Engineer: How does a nanobody grip a site made mostly of loops, where prolines and small side chains offer little to bury and exposed backbone needs hydrogen-bond partners? The target is a bacterial cupin domain-containing protein.

Target sequence: MNVTILPIPTSSRELLANANGWRETVVPPGTSIAKHYHDFQAFYYTFGIPKMKTDEGEVTLPEAAMVVVPSGVVHGWIGPDCQLGSAVGHFHEGHGYHYVEENENSAVLNN

Starting nanobody: EVQLVESGGGLVQAGGSLRLSCVASGIILSLNAQAWYRQPPGNERDWVATINGDKTKYADSVKGRFTVSRDNAKNTLYLQMNSLEPEDTATYYCWDLKSQIWGQGTLVTVSS

Co-folded model of the target and the binder:
Amino acid sequence: MNVTILPIPTSSRELLANANGWRETVVPPGTSIAKHYHDFQAFYYTFGIPKMKTDEGEVTLPEAAMVVVPSGVVHGWIGPDCQLGSAVGHFHEGHGYHYVEENENSAVLNN
Amino acid sequence: EVQLVESGGGLVQAGGSLRLSCVASGIILSLNAQAWYRQPPGNERDWVATINGDKTKYADSVKGRFTVSRDNAKNTLYLQMNSLEPEDTATYYCWDLKSQIWGQGTLVTVSS
Repeated sequence: MNVTILPIPTSSRELLANANGWRETVVPPGTSIAKHYHDFQAFYYTFGIPKMKTDEGEVTLPEAAMVVVPSGVVHGWIGPDCQLGSAVGHFHEGHGYHYVEENENSAVLNN
Repeated sequence: EVQLVESGGGLVQAGGSLRLSCVASGIILSLNAQAWYRQPPGNERDWVATINGDKTKYADSVKGRFTVSRDNAKNTLYLQMNSLEPEDTATYYCWDLKSQIWGQGTLVTVSS
């Protein structure tokens, strides 16, 4: 798997929330974000997201993680099964995104 | 312009019921997923319920007491809250997944 997943302290969310350029996508239990890829390497900070979609299946994530996704690598997000707060946060802008067709009720975000 | 407007909150005694409404404009609710969250005084916002197509999902603390539903003709999301407890006291927010927006919230106070 070309994706890097590094556990981080859950307290990191508070530090990031005040950072300039920080953007969070909330992914409630019972929802998901459609598979996509970027023209650049993406750095994500994930909280309460139980799984990441990949072309090779679903990957279980730590309670809080930094996730580095290389350019061209297909990924998506699946909200948790329980009541944990869930978010995918990043500092990159909403361009260079390429959504991949799915058979699921997954969201395609304009960012 | 996308807007979500919650209503139906108020003061109710423990054991009572309320129905919250969330009216949407600028988006069509039936085309994606929505959730209810609540923020107890002095605490973080907690997930309550999700509706996604024909599927619903509930936080353990409200399961069996709360029901999320949607009236597509009125473009309105509902939360029916039964057997209310003081611990349900919070500002309740609706959330739309695709647009990533919150409503302004409606306050529910459950007295013992």

Analyst: Every structure and binding effect here is inferred by computation, not observed. Numbering is sequential along each chain, and residues are the binder's unless marked as the target's. Initially, Ala35, Tyr37 and Trp95 surround target Pro28, while Thr50 and Asn52 hydrogen-bond to the backbone just beyond it.

Engineer: Assess whether Thr50Ile with Leu97Thr damages binding.

Analyst: It does; predicted binding suffers badly, and no reliable pose emerges. In CDR2, isoleucine lacks the hydroxyl that bonds to target Pro29. In CDR3, threonine offers less hydrocarbon to target Thr31 and Ala107. Either loss could matter.

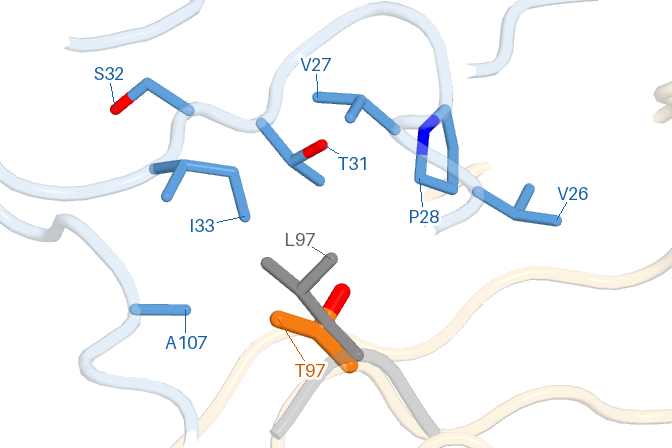
Leu97Thr is overlaid on the parent pose near target Thr31 and Ala107, with the old side chain gray, the new orange and target residues blue. Throughout, dashed lines are the polar contacts of just the one model drawn; the description keeps to bonds found in a majority of the models.

Engineer: Can Ala59Val with Leu97Arg out-bind the parent sequence?

Analyst: No, it is predicted to fall far short. Ala59 in CDR2 rests against target Gln83, and Leu97 against small, uncharged residues. Arginine may be too long and polar there, though the mutant's placement is uncertain.

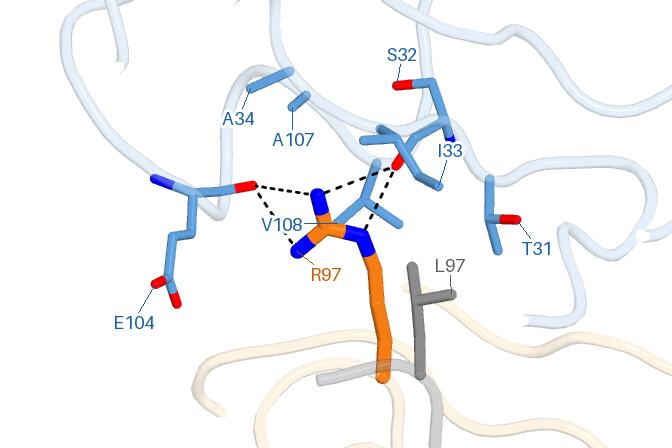
Leu97Arg is shown near target Thr31, Ile33 and Ala107.

Engineer: Describe the predicted binding consequence of Asn52Val with Gln100Thr.

Analyst: Decline, a steep one, with no dependable pose. Valine cannot replace Asn52's hydrogen bond to target Gly30, and threonine may be too short to reach target Val26's backbone from CDR3.

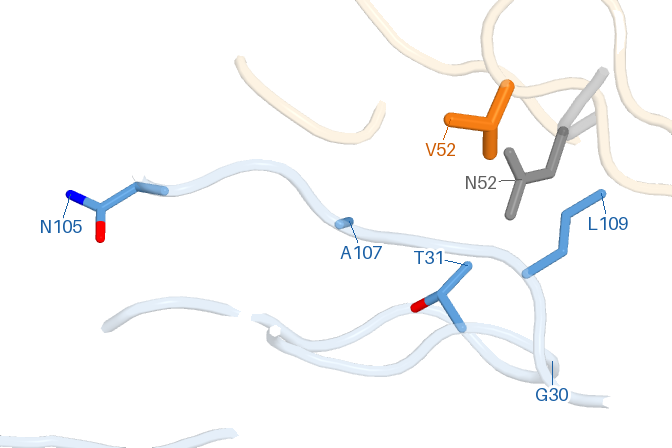
Asn52Val is shown near target Gly30 and Asn105.

Engineer: Assess whether Trp95Tyr with Leu97Ile damages binding.

Analyst: It doesn't; predicted binding improves, and this becomes the parent sequence. In CDR3, Tyr95 keeps the aromatic contact with target Val26 and Pro28 and adds a hydrogen bond to that valine's backbone. Ile97 trades target Thr31 for Val27, Pro28 and Ile33. Nearby, Lys98 gains a backbone pairing with target Asn110, and Gln100 switches its bond to target Thr25. Both mutations may contribute.

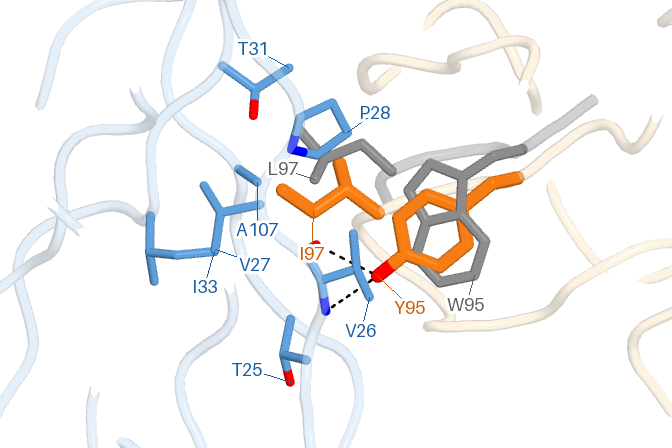
Trp95Tyr and Leu97Ile are shown with target Val26, Pro28 and Ile33.

Engineer: Can Ala33Phe, Asn52Ala and Lys55Met together out-bind the parent sequence?

Analyst: No, the prediction falls far short, without a settled pose. Alanine removes Asn52's bonds to the backbone of target Gly30 and Asn105. Ala33 in CDR1 and Lys55 in CDR2 only graze the target, although phenylalanine might crowd it.

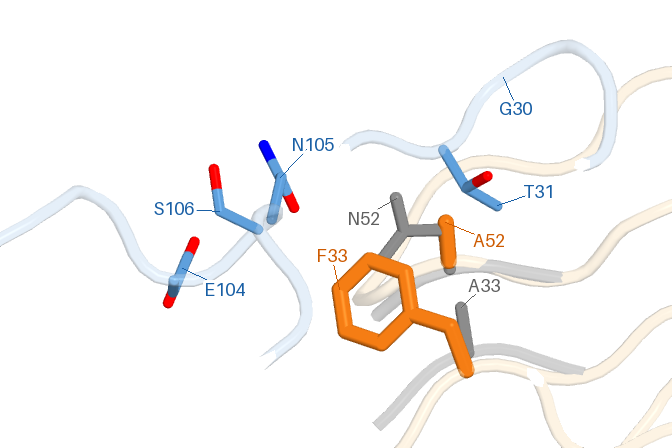
Ala33Phe and Asn52Ala are overlaid on the parent pose near target Gly30, Thr31 and Asn105.

Engineer: Give a verdict on the predicted effect of Ser30Arg, Gln34Asn and Tyr95Trp.

Analyst: Decline, and a large one. Neither CDR1 position holds a lasting contact. Tryptophan still covers target Val26 and Pro28 but loses the backbone bond, which suggests tyrosine's hydroxyl matters. Lys98's pairing with target Asn110 also disappears.

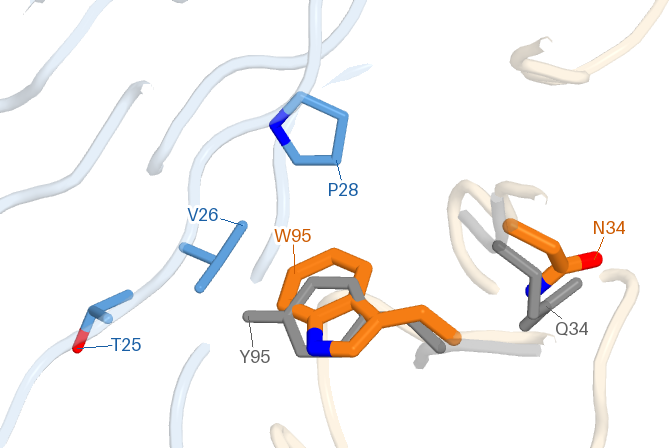
Tyr95Trp and Gln34Asn are shown with target Val26 and Pro28.

Engineer: Assess whether Ile27Val with Ala35Glu damages binding.

Analyst: It does; computed binding suffers severely, with no convincing placement. Both lie in CDR1, but only Ala35 steadily touches the target. Glutamate probably forces bulk and charge against target Pro28's nonpolar ring.

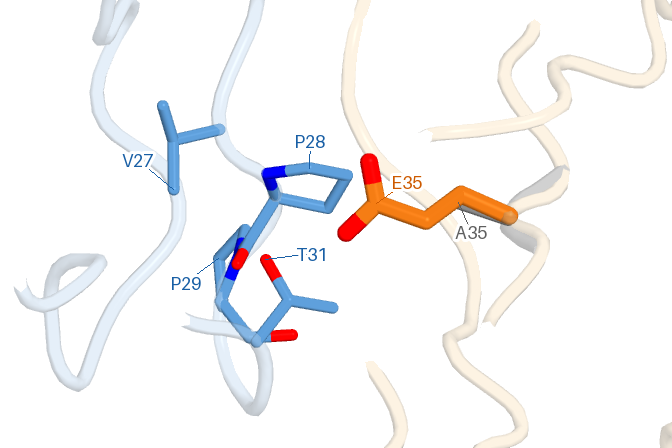
Ala35Glu is overlaid on the parent pose near target Pro28.

Engineer: Can Asn32Val with Lys98His out-bind the parent sequence?

Analyst: No, it roughly ties in the prediction and is not kept. Position 32 in CDR1 lets go of target Ala107. His98 preserves the pairing with target Asn110 and adds a bond to target Val108's backbone, so gain and loss may cancel.

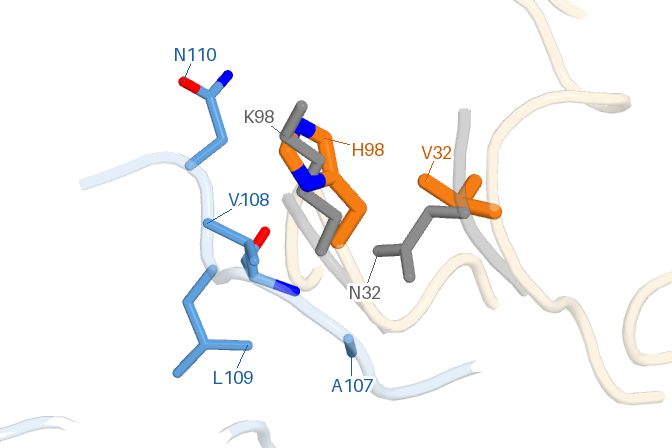
Lys98His and Asn32Val are shown with target Ala107, Val108 and Asn110.

Engineer: What is predicted for Lys98Ile with Gln100Val?

Analyst: Decline. Ile98 leans on target Ala107 and Val108 but loses the backbone pairing, while Val100 touches target Thr25 without bonding to it. Nonpolar contact seems a poor substitute for these hydrogen bonds.

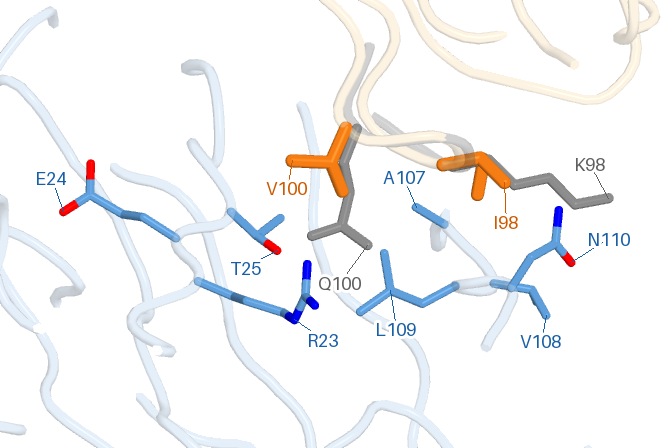
Lys98Ile and Gln100Val are shown with target Thr25, Val108 and Asn110.

Engineer: Assess whether Asn52Leu with Lys55Ser damages binding.

Analyst: It does; modelled binding suffers greatly, and the pose is unresolved. Lys55 only brushes target Asn105, so the likelier cause is leucine, which approximates asparagine's size but cannot make its two hydrogen bonds.

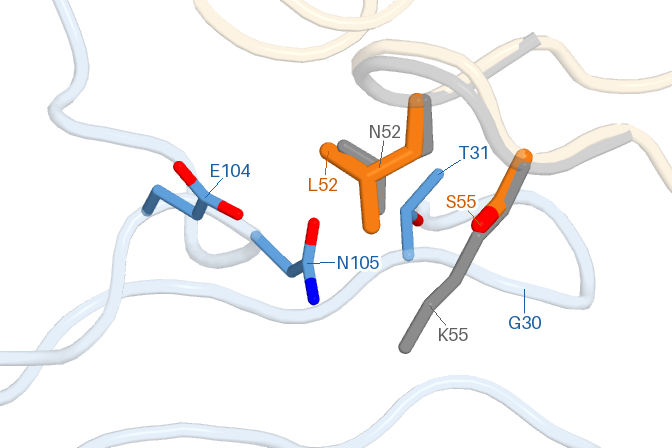
Asn52Leu and Lys55Ser are overlaid on the parent pose near target Gly30 and Asn105.

Engineer: Can Ala35Thr, Lys57Ile and Ile97Phe together out-bind the parent sequence?

Analyst: No, this mutant is predicted to fall far short and has no trustworthy pose. Threonine and phenylalanine may both crowd target Pro28. In CDR2, isoleucine gives up Lys57's positive charge and hydrogen bond at target Asp81.

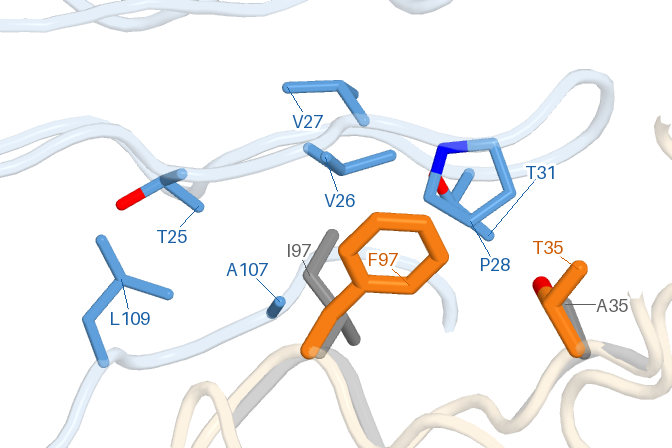
Ile97Phe and Ala35Thr are overlaid on the parent pose near target Pro28 and Ala107.

Engineer: Describe the predicted consequence of Lys98Phe with Gln100Val.

Analyst: Decline, a sharp one. Phe98 merely skims target Val108 through Asn110, without the backbone pairing, and Val100 again cannot bond to target Thr25. Isoleucine fares less badly beside the same valine, perhaps because it makes closer contact.

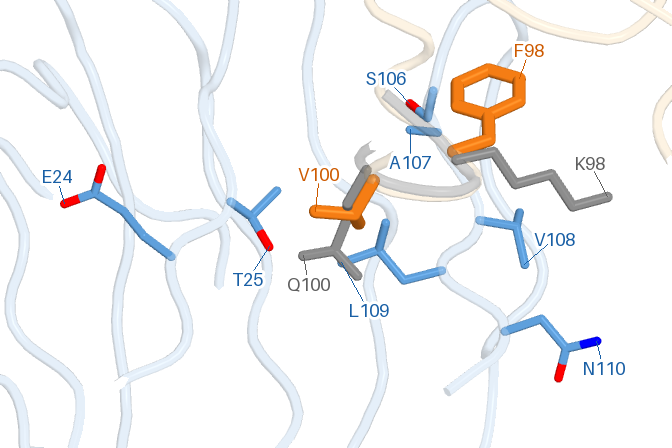
Lys98Phe and Gln100Val are shown with target Thr25, Val108 and Asn110.

Engineer: Assess whether Ile97Leu with Ser99Tyr damages binding.

Analyst: It doesn't; predicted binding improves, and both mutations enter the parent sequence. Leu97 keeps target Pro28 and Ala107 while exchanging target Val27 and Ile33 for Thr31 and Leu109. Tyr99 lies against target Asn110, which serine scarcely reaches. The broader side chain plausibly helps, but its effect cannot be separated from leucine's.

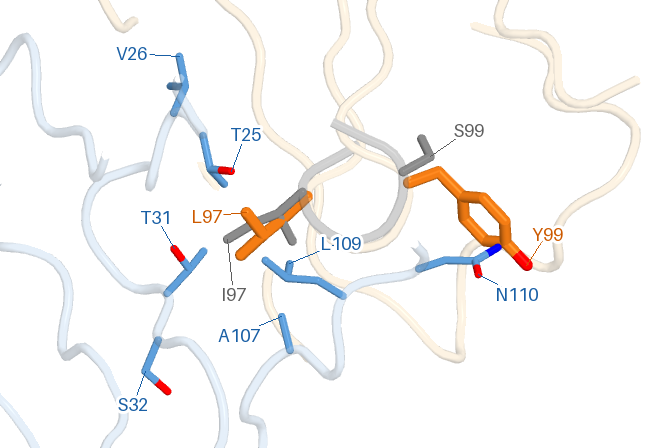
Ile97Leu and Ser99Tyr are shown with target Ala107, Leu109 and Asn110.

Engineer: Can Gly53Arg with Tyr95Trp out-bind the parent sequence?

Analyst: No, its computed binding falls far short. Arg53 in CDR2 gains a bond to target Glu104's backbone, but position 95 loses its bond to target Val26, and Leu97 parts from target Pro28 and Leu109. Those losses may outweigh the gain.

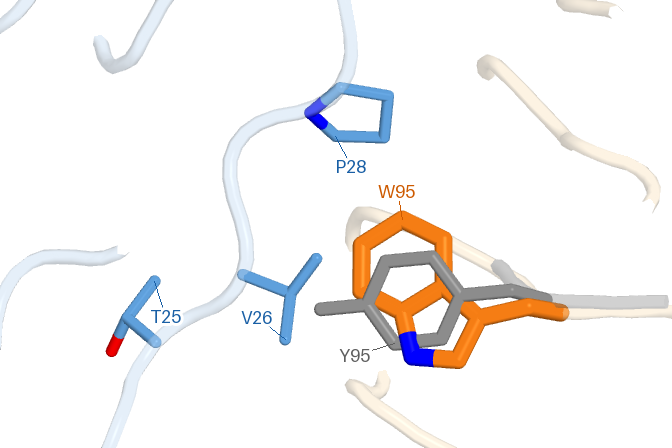
Tyr95Trp is shown with target Thr25, Val26 and Pro28.

Engineer: What verdict describes the prediction for Leu31Asp with Tyr95Trp?

Analyst: Decline. Position 31 in CDR1 has no stable contact either way. Tyr37 shifts onto target Pro28, and Trp47 and Ala59 meet target Gln83, but tryptophan again lacks the backbone bond and Leu97 leaves the proline. The repeated pattern implicates tryptophan.

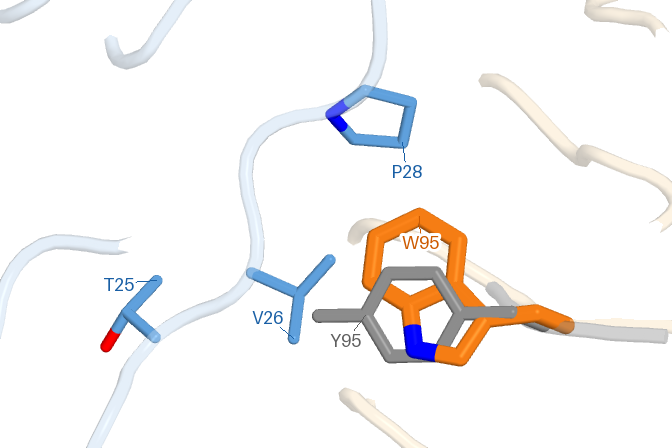
Tyr95Trp is shown beside target Val26 and Pro28.

Engineer: Assess whether Ala35Gly, Asn52Leu and Leu97Phe damage binding.

Analyst: They do; expected binding suffers heavily, with no clear pose. Glycine removes the methyl touching target Pro28, leucine removes Asn52's bonding amide, and phenylalanine may overfill Leu97's space. Any could be responsible.

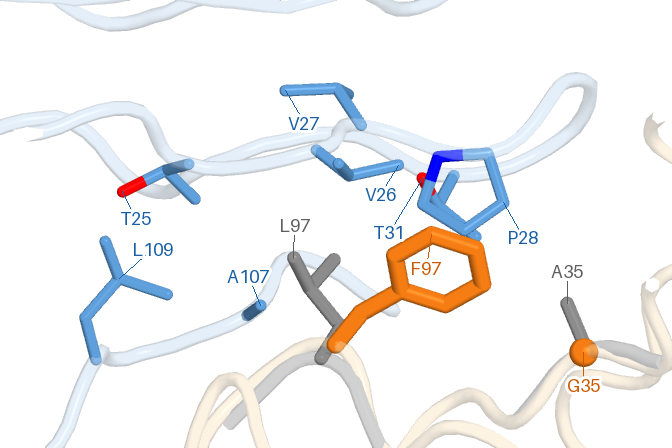
Leu97Phe and Ala35Gly are overlaid on the parent pose near target Pro28 and Leu109.

Engineer: Can Ile27Tyr, Leu31Lys and Gln34Asn together out-bind the parent sequence?

Analyst: Yes, they are predicted to, and all three CDR1 mutations are kept. Lys31 just grazes target Glu104, and the others make no persistent contact. Tyr37 gains contact with target Pro28 and Asn52 with target Asn105, while Lys57 loses its salt bridge to target Asp81 and Leu97 leaves target Thr31. These contacts don't clearly explain the improvement.

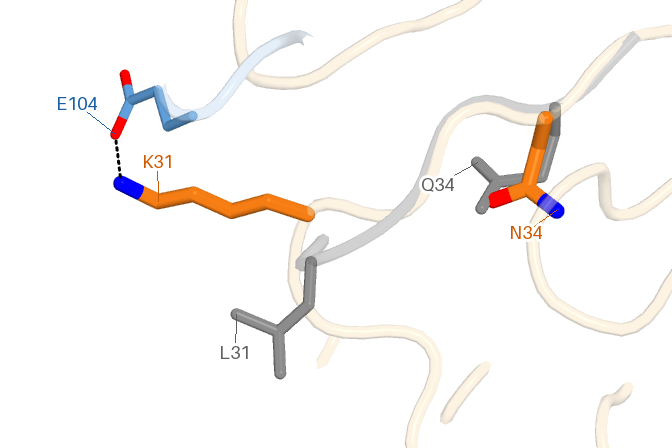
Leu31Lys and Gln34Asn are shown with target Glu104.

Engineer: Describe the predicted consequence of Tyr95Arg with Tyr99Asp.

Analyst: Decline, a major one, with no credible pose. Charged side chains replace the rings lying against target Val26, Pro28 and Asn110, probably sacrificing that fit along with Tyr95's hydrogen bond.

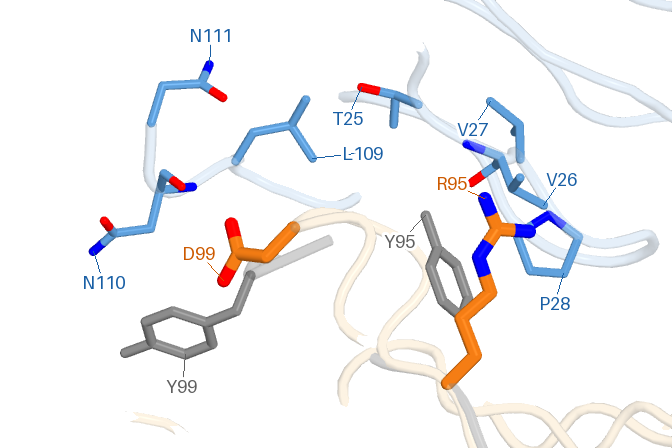
Tyr95Arg and Tyr99Asp are overlaid on the parent pose near target Val26, Pro28 and Asn110.

Engineer: Which design is best overall?

Analyst: The one carrying Ile27Tyr, Leu31Lys, Gln34Asn, Trp95Tyr and Ser99Tyr, with position 97 back at leucine. Its predicted binding is far better than the starting nanobody's.

Final sequence: EVQLVESGGGLVQAGGSLRLSCVASGYILSKNANAWYRQPPGNERDWVATINGDKTKYADSVKGRFTVSRDNAKNTLYLQMNSLEPEDTATYYCYDLKYQIWGQGTLVTVSS

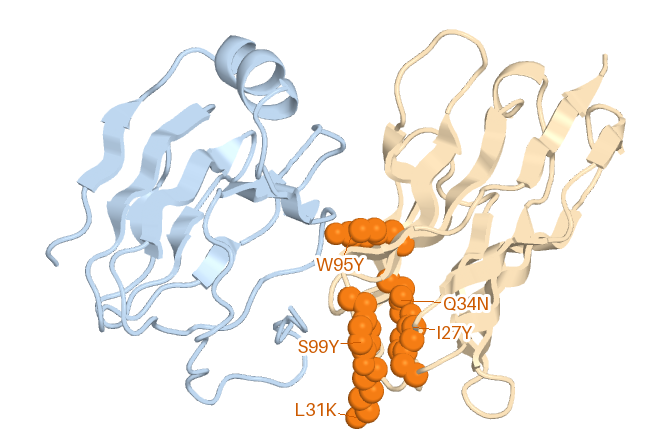
The final complex shows the target in pale blue and the binder in pale orange, with side chains that differ from the start as orange spheres.

Engineer: What does this target want from a binder?

Analyst: The predictions favor a snug nonpolar cradle for target Pro28, built from small Ala35, aromatic Tyr37 and Tyr95, and leucine or isoleucine at 97, with Trp47 and Lys57 against target Pro29. Around it, they favor side chains that hydrogen-bond to the target's backbone: Tyr95 to its Val26, Thr50 to its Pro29, and Asn52 to its Gly30 and Asn105. CDR3 also holds the target's tail, through Lys98's backbone and Tyr99's side chain at target Asn110, while Gln100 bonds to target Thr25 and Asn111.

They disfavor tryptophan or arginine at 95, resizing Ala35, polar or aromatic residues at 97, and nonpolar replacements at 50, 52, 98 or 100. Since every mutant combines mutations, these preferences remain inferences, best supported where the pattern repeats, as at Tyr95 and Asn52.